# Mutating an antibody Fv against a ParE toxin

Our target was the ParE toxin of a parDE type II toxin-antitoxin system from Geodermatophilaceae.

Target sequence: MAVVEFITAVLPDNPLCLSKPLTGPLSGLRSARRGDYRVLIEVDETDRRVLVVRVAHRAHAYRPPLPD

Starting Fv, numbered sequentially along each chain: VH: EVQLVESGGGLIQPGGSLRLSCAASGFTFSSSTMSWVRQAPGKGLEWVSVISPGGHTNYADSVKGRFTISRDNSKNTLYLQMSSLRAEDTAVYYCARKLAMAFRYWGQGTMVTVSS VL: DIQMTQSPFTLSASVGDRVTITCRASQSIDSLHNWYQQKPGKAPKLLIYAAGNLKSGVPSRFSGSESGTDFTLTISSLQPEDFATYYCQQSDLFPSTFGQGTKVEIK

Computed backbone of the complex, before any changes:
């Protein structure tokens, strides 16, 4: 599946280039796009890890409220 | 190395107020989601409050209207202003950095005791 | 609010044993559940995030799994440093909630 390959093989190499920061209630999260899907992430800079929060179709990716 | 150091705990009477502080270092505080989590003596963990980098806040129902979370990014410090304190607020209060919906880094906590 | 019910509350085990702790959610949740370890007088620490991902530095004897509303922490071969209290947490639905804890004791 293309979105799984993006998350596991592509996004980790360039997370800040391949994603954009979110604002408002979702600030702290970043969003990366693969086709009609959005991948919400955070970056643990101390562990150098990309942490996936949500993978969703763009129509549902930003639905409020996110769990705290 | 991530460090979170809480302070401001102590003994207070019911109805009183305290402000807790959490000094942060070793990570980019201004872009981090921060939370308070508490633990009553001998009991489990309870989420209390969260603040996003953009300043958006949320609270557990048990503390809504009485507690206010805030942050000062210029001082790398998280705060919890507690008012109208009750006996059931007695707990160790932990500062935590929230990442990917998990409390990934924790301080050692500060004890708040609310007692007559 | 989603209730997270851990079982057992207390578990007695010997070094080398396989230990399994179960956490059940009161309703369906996504894979946003986590496990924490806490030793007496210390802060909790994250072991497992997002169902089965080990935090950096956590030994590979720890694993997490899910089946329906049941989420399981397994320690494949218990070590002396693993005697502690373990908490599950869901963070899929607001408000985030914890299980009541499972104390793993020697013997």
């Amino acid at each position: 599946m293309a979105v799984v390959e993006f998350i596991t093989a592509v996004l980790p190499d360039n997370p800040l280039c391949l994603s954009k920061p979110l604002t408002g209630p979702l600030s702290g999260l970043r969003s990366a796009r693969r086709g009609d899907y959005r991948v919400l992430i955070e970056v643990d800079e101390t562990d150098r890890r990309v942490l996936v929060v949500r993978v969703a179709h763009r129509a549902h990716a930003y639905r409020p409220p996110l769990p705290d | 190395e991530v460090q979170l150091v809480e302070s401001g705990g102590g003994l207070i009477q019911p109805g009183g107020s305290l402000r807790l502080s959490c000094a942060a270092s070793g990570f980019t505080f201004s872009s981090s989601t921060m939370s308070w989590v508490r633990q009553a003596p001998g009991k489990g963990l309870e989420w209390v409050s969260v603040i996003s980098p953009g300043g958006h806040t949320n609270y557990a129902d048990s503390v809504k209207g009485r507690f206010t979370i805030s942050r000062d990014n210029s001082k790398n410090t998280l705060y919890l202003q507690m008012s109208s304190l009750r006996a059931e607020d007695t707990a160790v209060y932990y500062c935590a950095r929230k990442l990917a919906m998990a409390f990934r880094y924790w301080g050692q906590g500060t004890m708040v005791t609310v007692s007559s | 609010d989603i209730q997270m019910t851990q079982s057992p509350f207390t578990l007695s085990a010997s070094v080398g044993d396989r230990v399994t702790i179960t956490c059940r959610a009161s309703q369906s949740i996504d894979s946003l559940h986590n496990w924490y370890q806490q030793k007496p007088g210390k802060a909790p620490k994250l072991l497992i995030y997002a169902a089965g991902n080990l935090k950096s530095g956590v030994p590979s004897r720890f694993s997490g799994s899910e089946s329906g509303t049941d989420f399981t922490l397994t320690i494949s071969s218990l070590q002396p440093e693993d005697f502690a209290t373990y908490y599950c947490q869901q963070s899929d639905l607001f408000p985030s909630t914890f299980g009541q804890g499972t104390k793993v004791e020697i013997k």

All structures and binding effects were predicted by computer, and none was measured.

## 1. VH A100P

We began in CDR-H3, where VH A100 touched target L51 and hydrogen-bonded to target E42 through its backbone. With proline there, predicted binding diminished.

The mutant could not be placed reliably on the target. Proline has no backbone NH and restricts the loop, so it may have disrupted that bond.

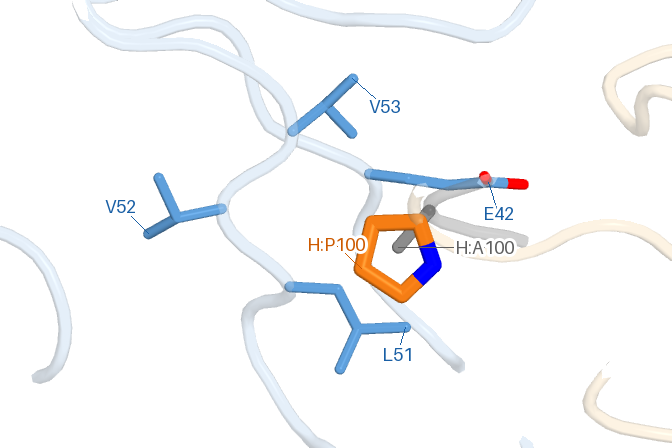
VH A100P beside target E42 and L51, with the old side chain gray, the new one orange and target residues blue. Dashes in these pictures mark polar contacts in a single prediction; the text counts only contacts that most of the models share.

## 2. VH L99D

Next door, VH L99 rested against target E42, D44 and L51. Aspartate here likely made a poorer binder than the baseline.

No convincing complex emerged. Presumably we had given up nonpolar packing while setting a negative charge beside two others.

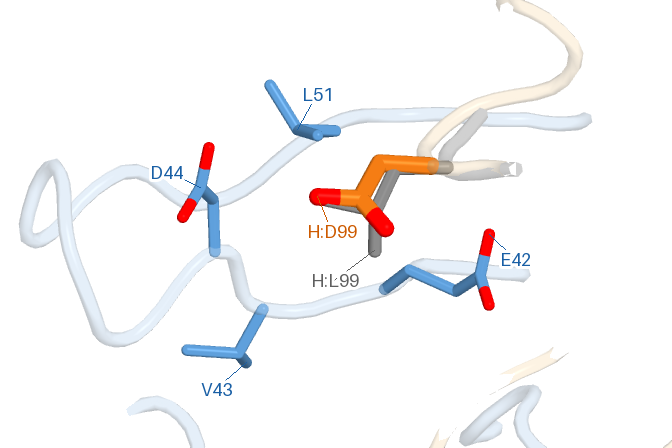
VH L99D, overlaid on the baseline pose, near target E42, D44 and L51.

## 3. VH H56Y

In CDR-H2, VH H56 lay against target G24 and P25. The tyrosine mutant was predicted to bind tighter, and it became our baseline.

VH Y56 touched target P25 and P67, while VL D30, L32 and F94 picked up target R54, P65 and L66, respectively. Aromatic rings pack well on prolines, which may explain the gain.

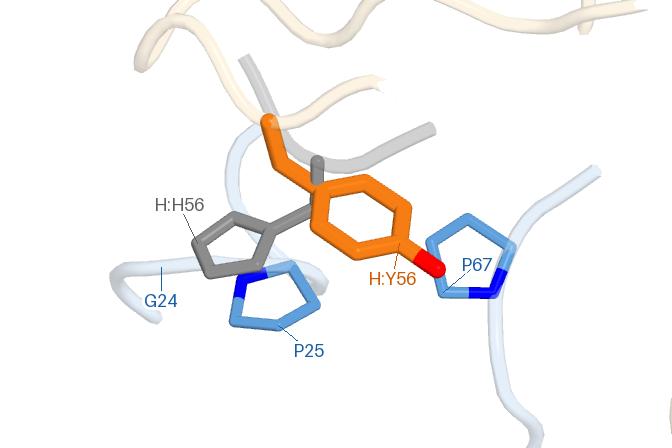
VH H56Y with target G24, P25 and P67.

## 4. VH L99K

What about a positive charge at VH L99, which now contacted target E42 and D44? Binding would probably be severely compromised.

The mutant's position on the target was uncertain. Since both charges had failed, this site seemed to need leucine's nonpolar bulk despite its acidic neighbors.

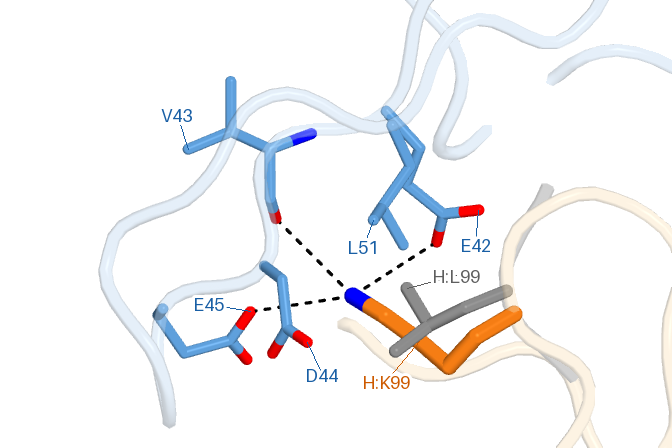
VH L99K near target E42, D44 and L51.

## 5. VH G26Y, VH G54L and VL D92G

VH G26 grazed target T46, and the VH G54 backbone bonded to target S27. VL D92 formed salt bridges with target R54 and R63. In the triple mutant, predicted binding fell.

VH Y26 still only grazed the target, and VH L54 kept its bond and added target T23. VL G92 made no lasting contact. The lost salt bridges were a plausible cause, though we could not separate the three mutations.

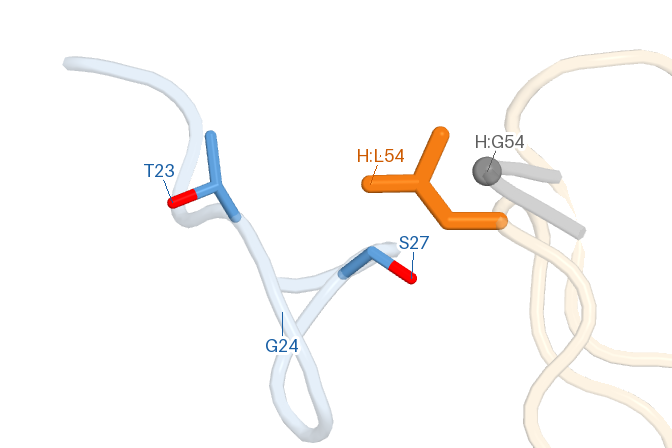
VH G54L with target T23, G24 and S27.

## 6. VH T28D, VH R104F and VL L32A

The VH T28 backbone bonded to target E45, VH R104 paired with target D44 and touched L51, and VL L32 met target V53 and P65. Changing all three likely gave a far poorer binder.

The model found no dependable arrangement. Removing a salt bridge, shrinking a hydrophobic contact and adding an acid near target E45 could each have contributed.

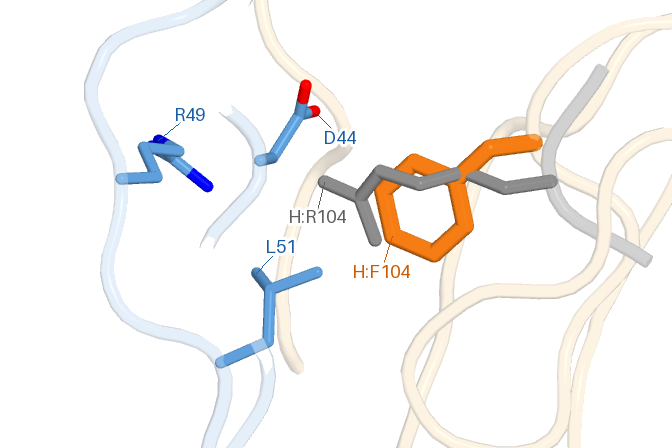
VH R104F near target D44, R49 and L51.

## 7. VH G54A

VH G54 held target S27 by a backbone hydrogen bond. So how did alanine compare with the baseline? It was predicted to bind more weakly.

The bond survived, but VL D30 lost target R54 and VL S96 lost target D68. The local contacts offered no clear explanation.

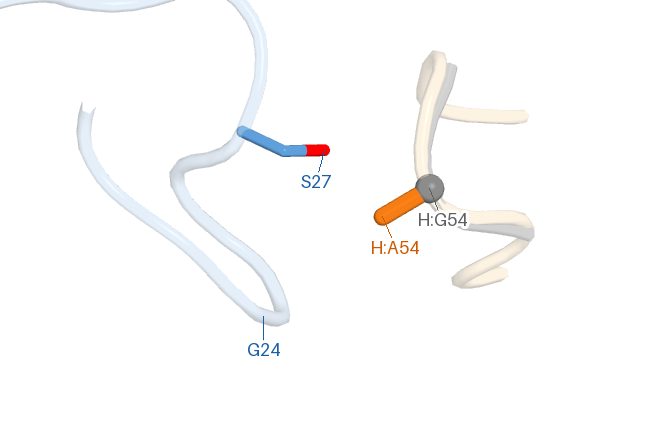
VH G54A with target G24 and S27.

## 8. VH T33W

In CDR-H1, VH T33 only brushed target S27. With tryptophan in its place, binding would probably suffer badly.

No trustworthy binding mode appeared. Perhaps the large ring could not be accommodated among these neighbors.

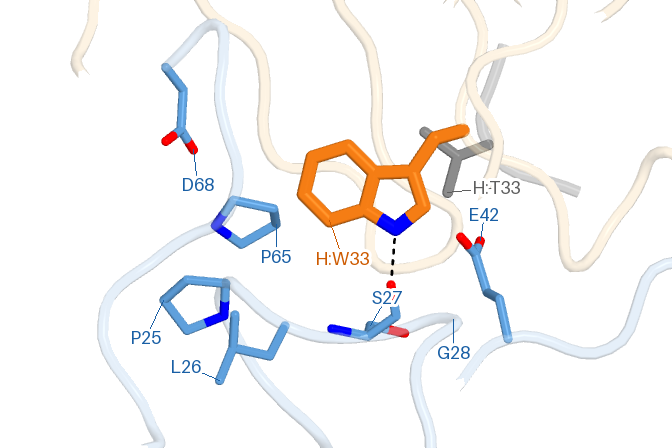
VH T33W near target P25, L26, S27 and G28.

## 9. VH F27Y, VH R97D and VH Y105R

VH F27 lightly touched target E45 and T46, VH R97 formed a salt bridge with target E45, and VH Y105 hydrogen-bonded to target D44 and T46. In this mutant, predicted binding dropped sharply.

The complex was poorly defined. Reversing the charge opposite target E45 was an obvious suspect, but it was never tested alone.

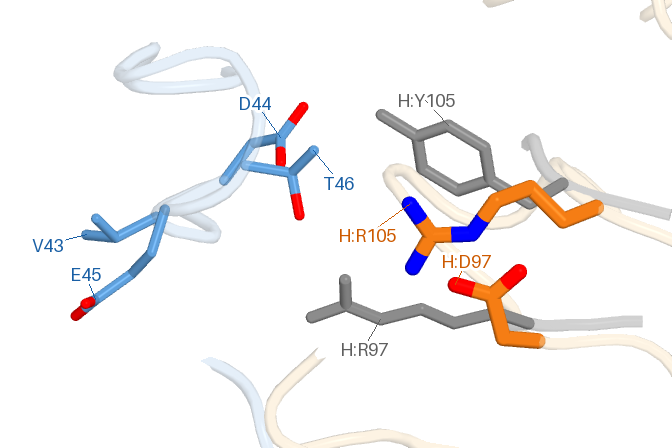
VH Y105R and R97D near target D44, E45 and T46.

## 10. VH T33W, VH S52N and VH G54A

All three sites faced target S27: VH T33 brushed it, while VH S52 and the VH G54 backbone hydrogen-bonded to it. The combination was likely a better binder, and we carried all three mutations forward.

VH W33 bonded to the backbone of target S27, VH N52 bonded to the backbone of target G24 and P25, and VH A54 sat against target G24. Remember that two of these mutations had lost on their own. The asparagine may have repositioned the loops so that they fitted, but without a single VH S52N mutant, the credit belonged to the set.

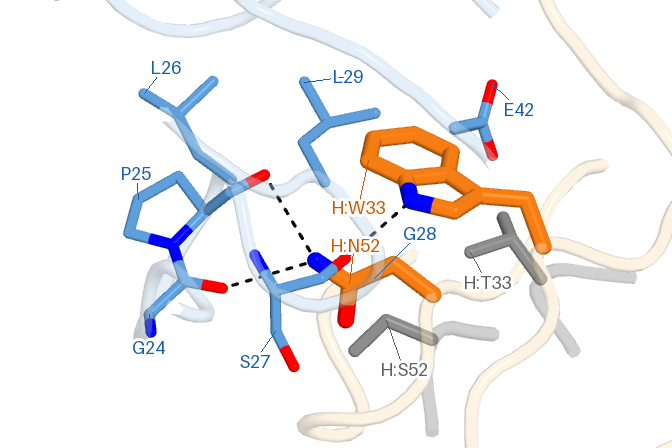
VH T33W and S52N with target G24, P25, L26 and S27.

## 11. VH Y105K

VH Y105 hydrogen-bonded to target D44 and leaned on both D44 and T46. Against the baseline, the lysine mutant was predicted to bind far more weakly.

VH K105 found no stable partner. VH V2 also lost target T46, and VL K55 lost its salt bridge to target D47. A flexible positive charge apparently could not replace the ring and its hydroxyl.

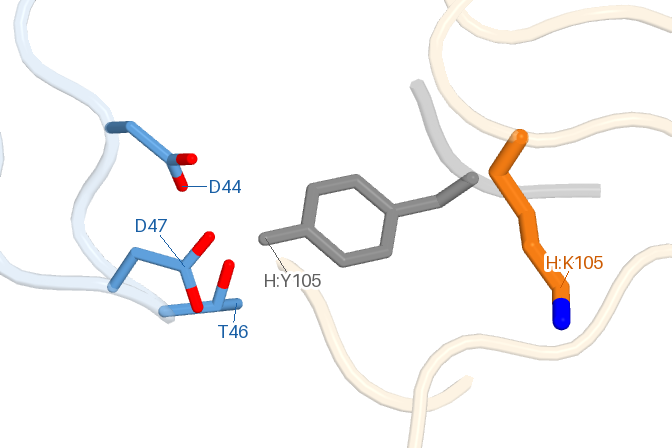
VH Y105K near target D44, T46 and D47.

## 12. VH L99A, VL S91K and VL F94T

VH L99 contacted target E42, D44 and L51. VL S91 had no consistent contact, and VL F94 skimmed target P67 and D68. With these mutations, binding would probably be greatly compromised.

VL K91 gained a salt bridge to target D68, and VL T94 bonded to the backbone of target L66. VH A99, however, hardly reached target E42. The new polar contacts may not have repaid the lost packing, which fitted the earlier leucine replacements.

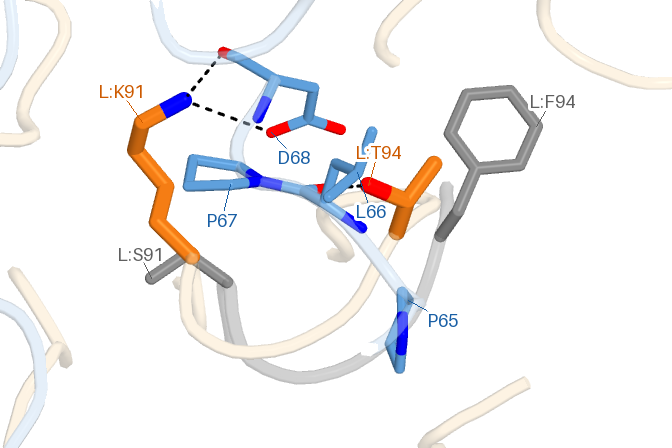
VL F94T and S91K with target L66, P67 and D68.

## 13. VH N52R, VH Y56E and VL S56E

VH N52 bonded to the backbone of target G24 and P25, VH Y56 covered the same pair, and VL S56 touched target D47. With charges at all three sites, predicted binding was greatly diminished.

The model could not settle on a complex. Two charges faced an uncharged loop and the third was an acid near an acid, so any might have hurt.

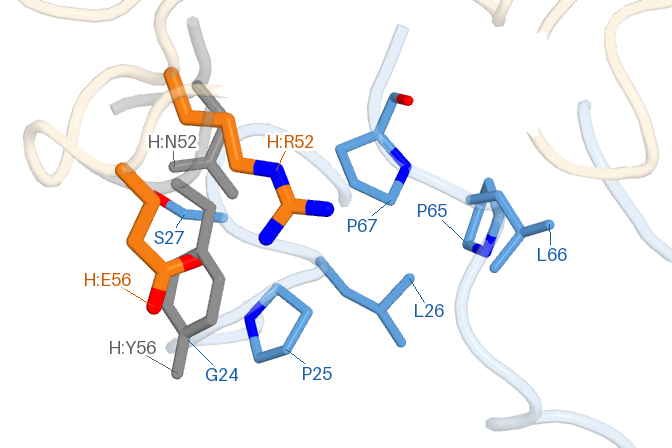
VH N52R and Y56E near target G24, P25 and S27.

## 14. VH S31N

VH S31 made glancing contact with target G28. Asparagine was likely on par with the baseline, which we kept.

The contact stayed marginal, suggesting that this position contributed little.

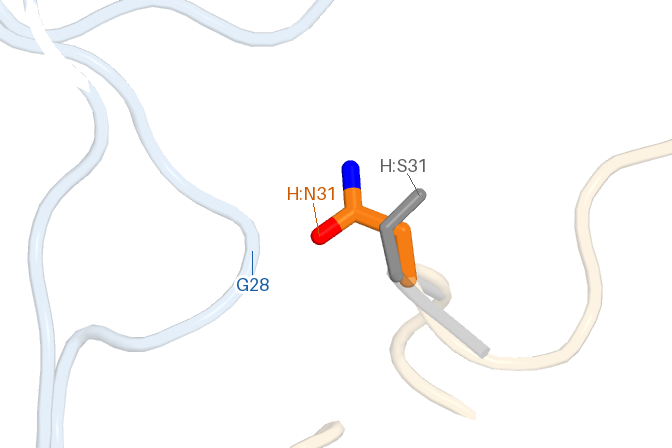
VH S31N beside target G28.

## 15. VH Y105F

Here we removed just the hydroxyl of VH Y105, the residue that bonded to target D44 and touched T46. The mutant was predicted to bind more weakly.

VH F105 only skimmed target T46, and the neighboring VH V2 and VL K55 contacts vanished again. The loss was smaller than with lysine, suggesting that both ring and hydroxyl mattered.

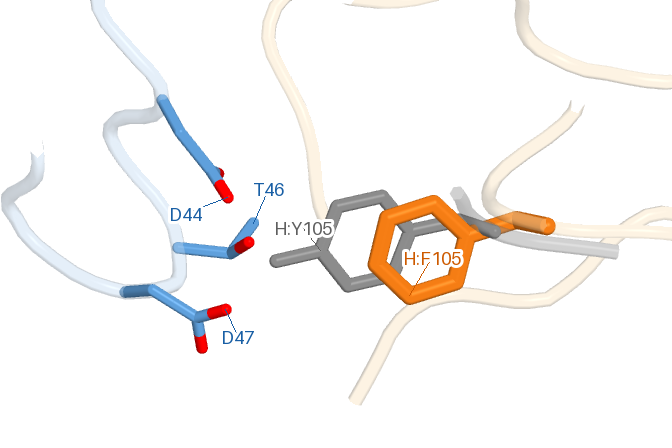
VH Y105F near target D44, T46 and D47.

## 16. VL P95S

In CDR-L3, VL P95 scarcely touched target D68. With serine, binding would probably be improved, so this mutant became the baseline.

VL S95 itself had no persistent contact, but VL D30 gained a salt bridge to target R54 and VL L93 reached target L29. The benefit seemed indirect, perhaps because removing proline let the loop settle differently.

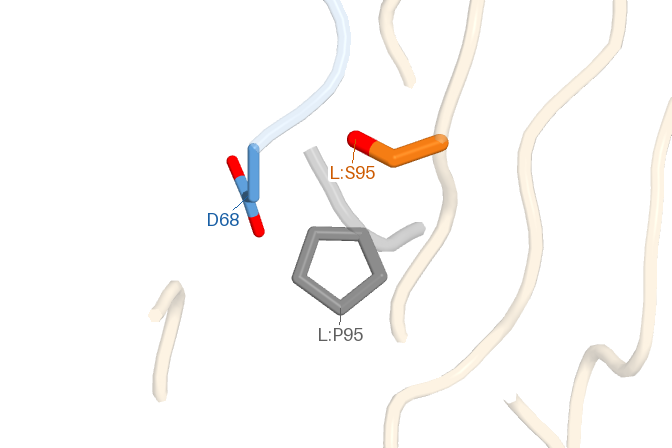
VL P95S near target D68.

## 17. VH W33N, VH N52Q and VL D30W

VH W33 lay on target P25 and L26 and bonded to the S27 backbone. VH N52 held the backbone of target G24 and P25, and VL D30 paired with target R54. In the triple mutant, predicted binding fell steeply.

No reliable placement was found. Losing the ring, lengthening the amide side chain and removing the salt bridge could all have played a part.

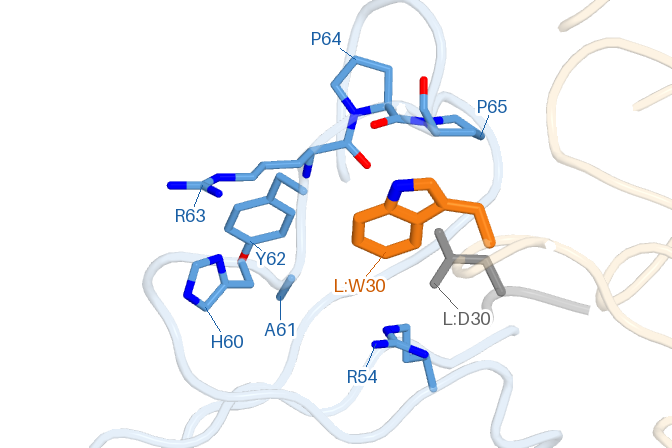
VL D30W near target R54, R63 and P65.

## What the predictions favor

Our best design, mutant 16, carried VH T33W, S52N, G54A and H56Y with VL P95S. It was predicted to bind far better than the starting Fv, with moderate confidence in the modelled interface.

Its sequence: VH: EVQLVESGGGLIQPGGSLRLSCAASGFTFSSSWMSWVRQAPGKGLEWVSVINPAGYTNYADSVKGRFTISRDNSKNTLYLQMSSLRAEDTAVYYCARKLAMAFRYWGQGTMVTVSS VL: DIQMTQSPFTLSASVGDRVTITCRASQSIDSLHNWYQQKPGKAPKLLIYAAGNLKSGVPSRFSGSESGTDFTLTISSLQPEDFATYYCQQSDLFSSTFGQGTKVEIK

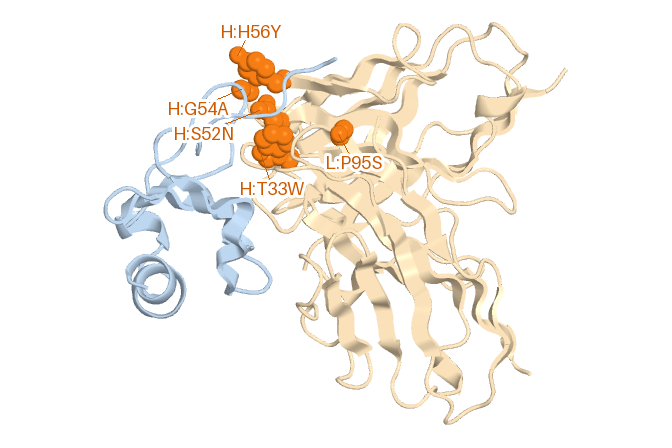
The final complex, with the target pale blue, the Fv pale orange and mutated side chains as orange spheres.

On the target loop from G24 to G28, the predictions favored aromatic packing and hydrogen bonds to the backbone. That meant tyrosine at VH 56, with tryptophan at VH 33, asparagine at VH 52 and alanine at VH 54 taken as a set.

Along target E42 to D47 and nearby L51, they favored leucine at VH 99, alanine's free backbone NH at VH 100 and tyrosine at VH 105. Arginines at VH 97 and 104 supplied salt bridges, though neither was tested alone. On the VL side, serine at 95 was preferred to proline, accompanied by VL D30 pairing with target R54.

The changes to avoid were a charge at VH 99, proline at VH 100, loss of the VH Y105 ring or hydroxyl, and VH T33W or G54A alone. Even beside this target's acidic residues, lysine was predicted to be a poor substitute for a side chain that packed well.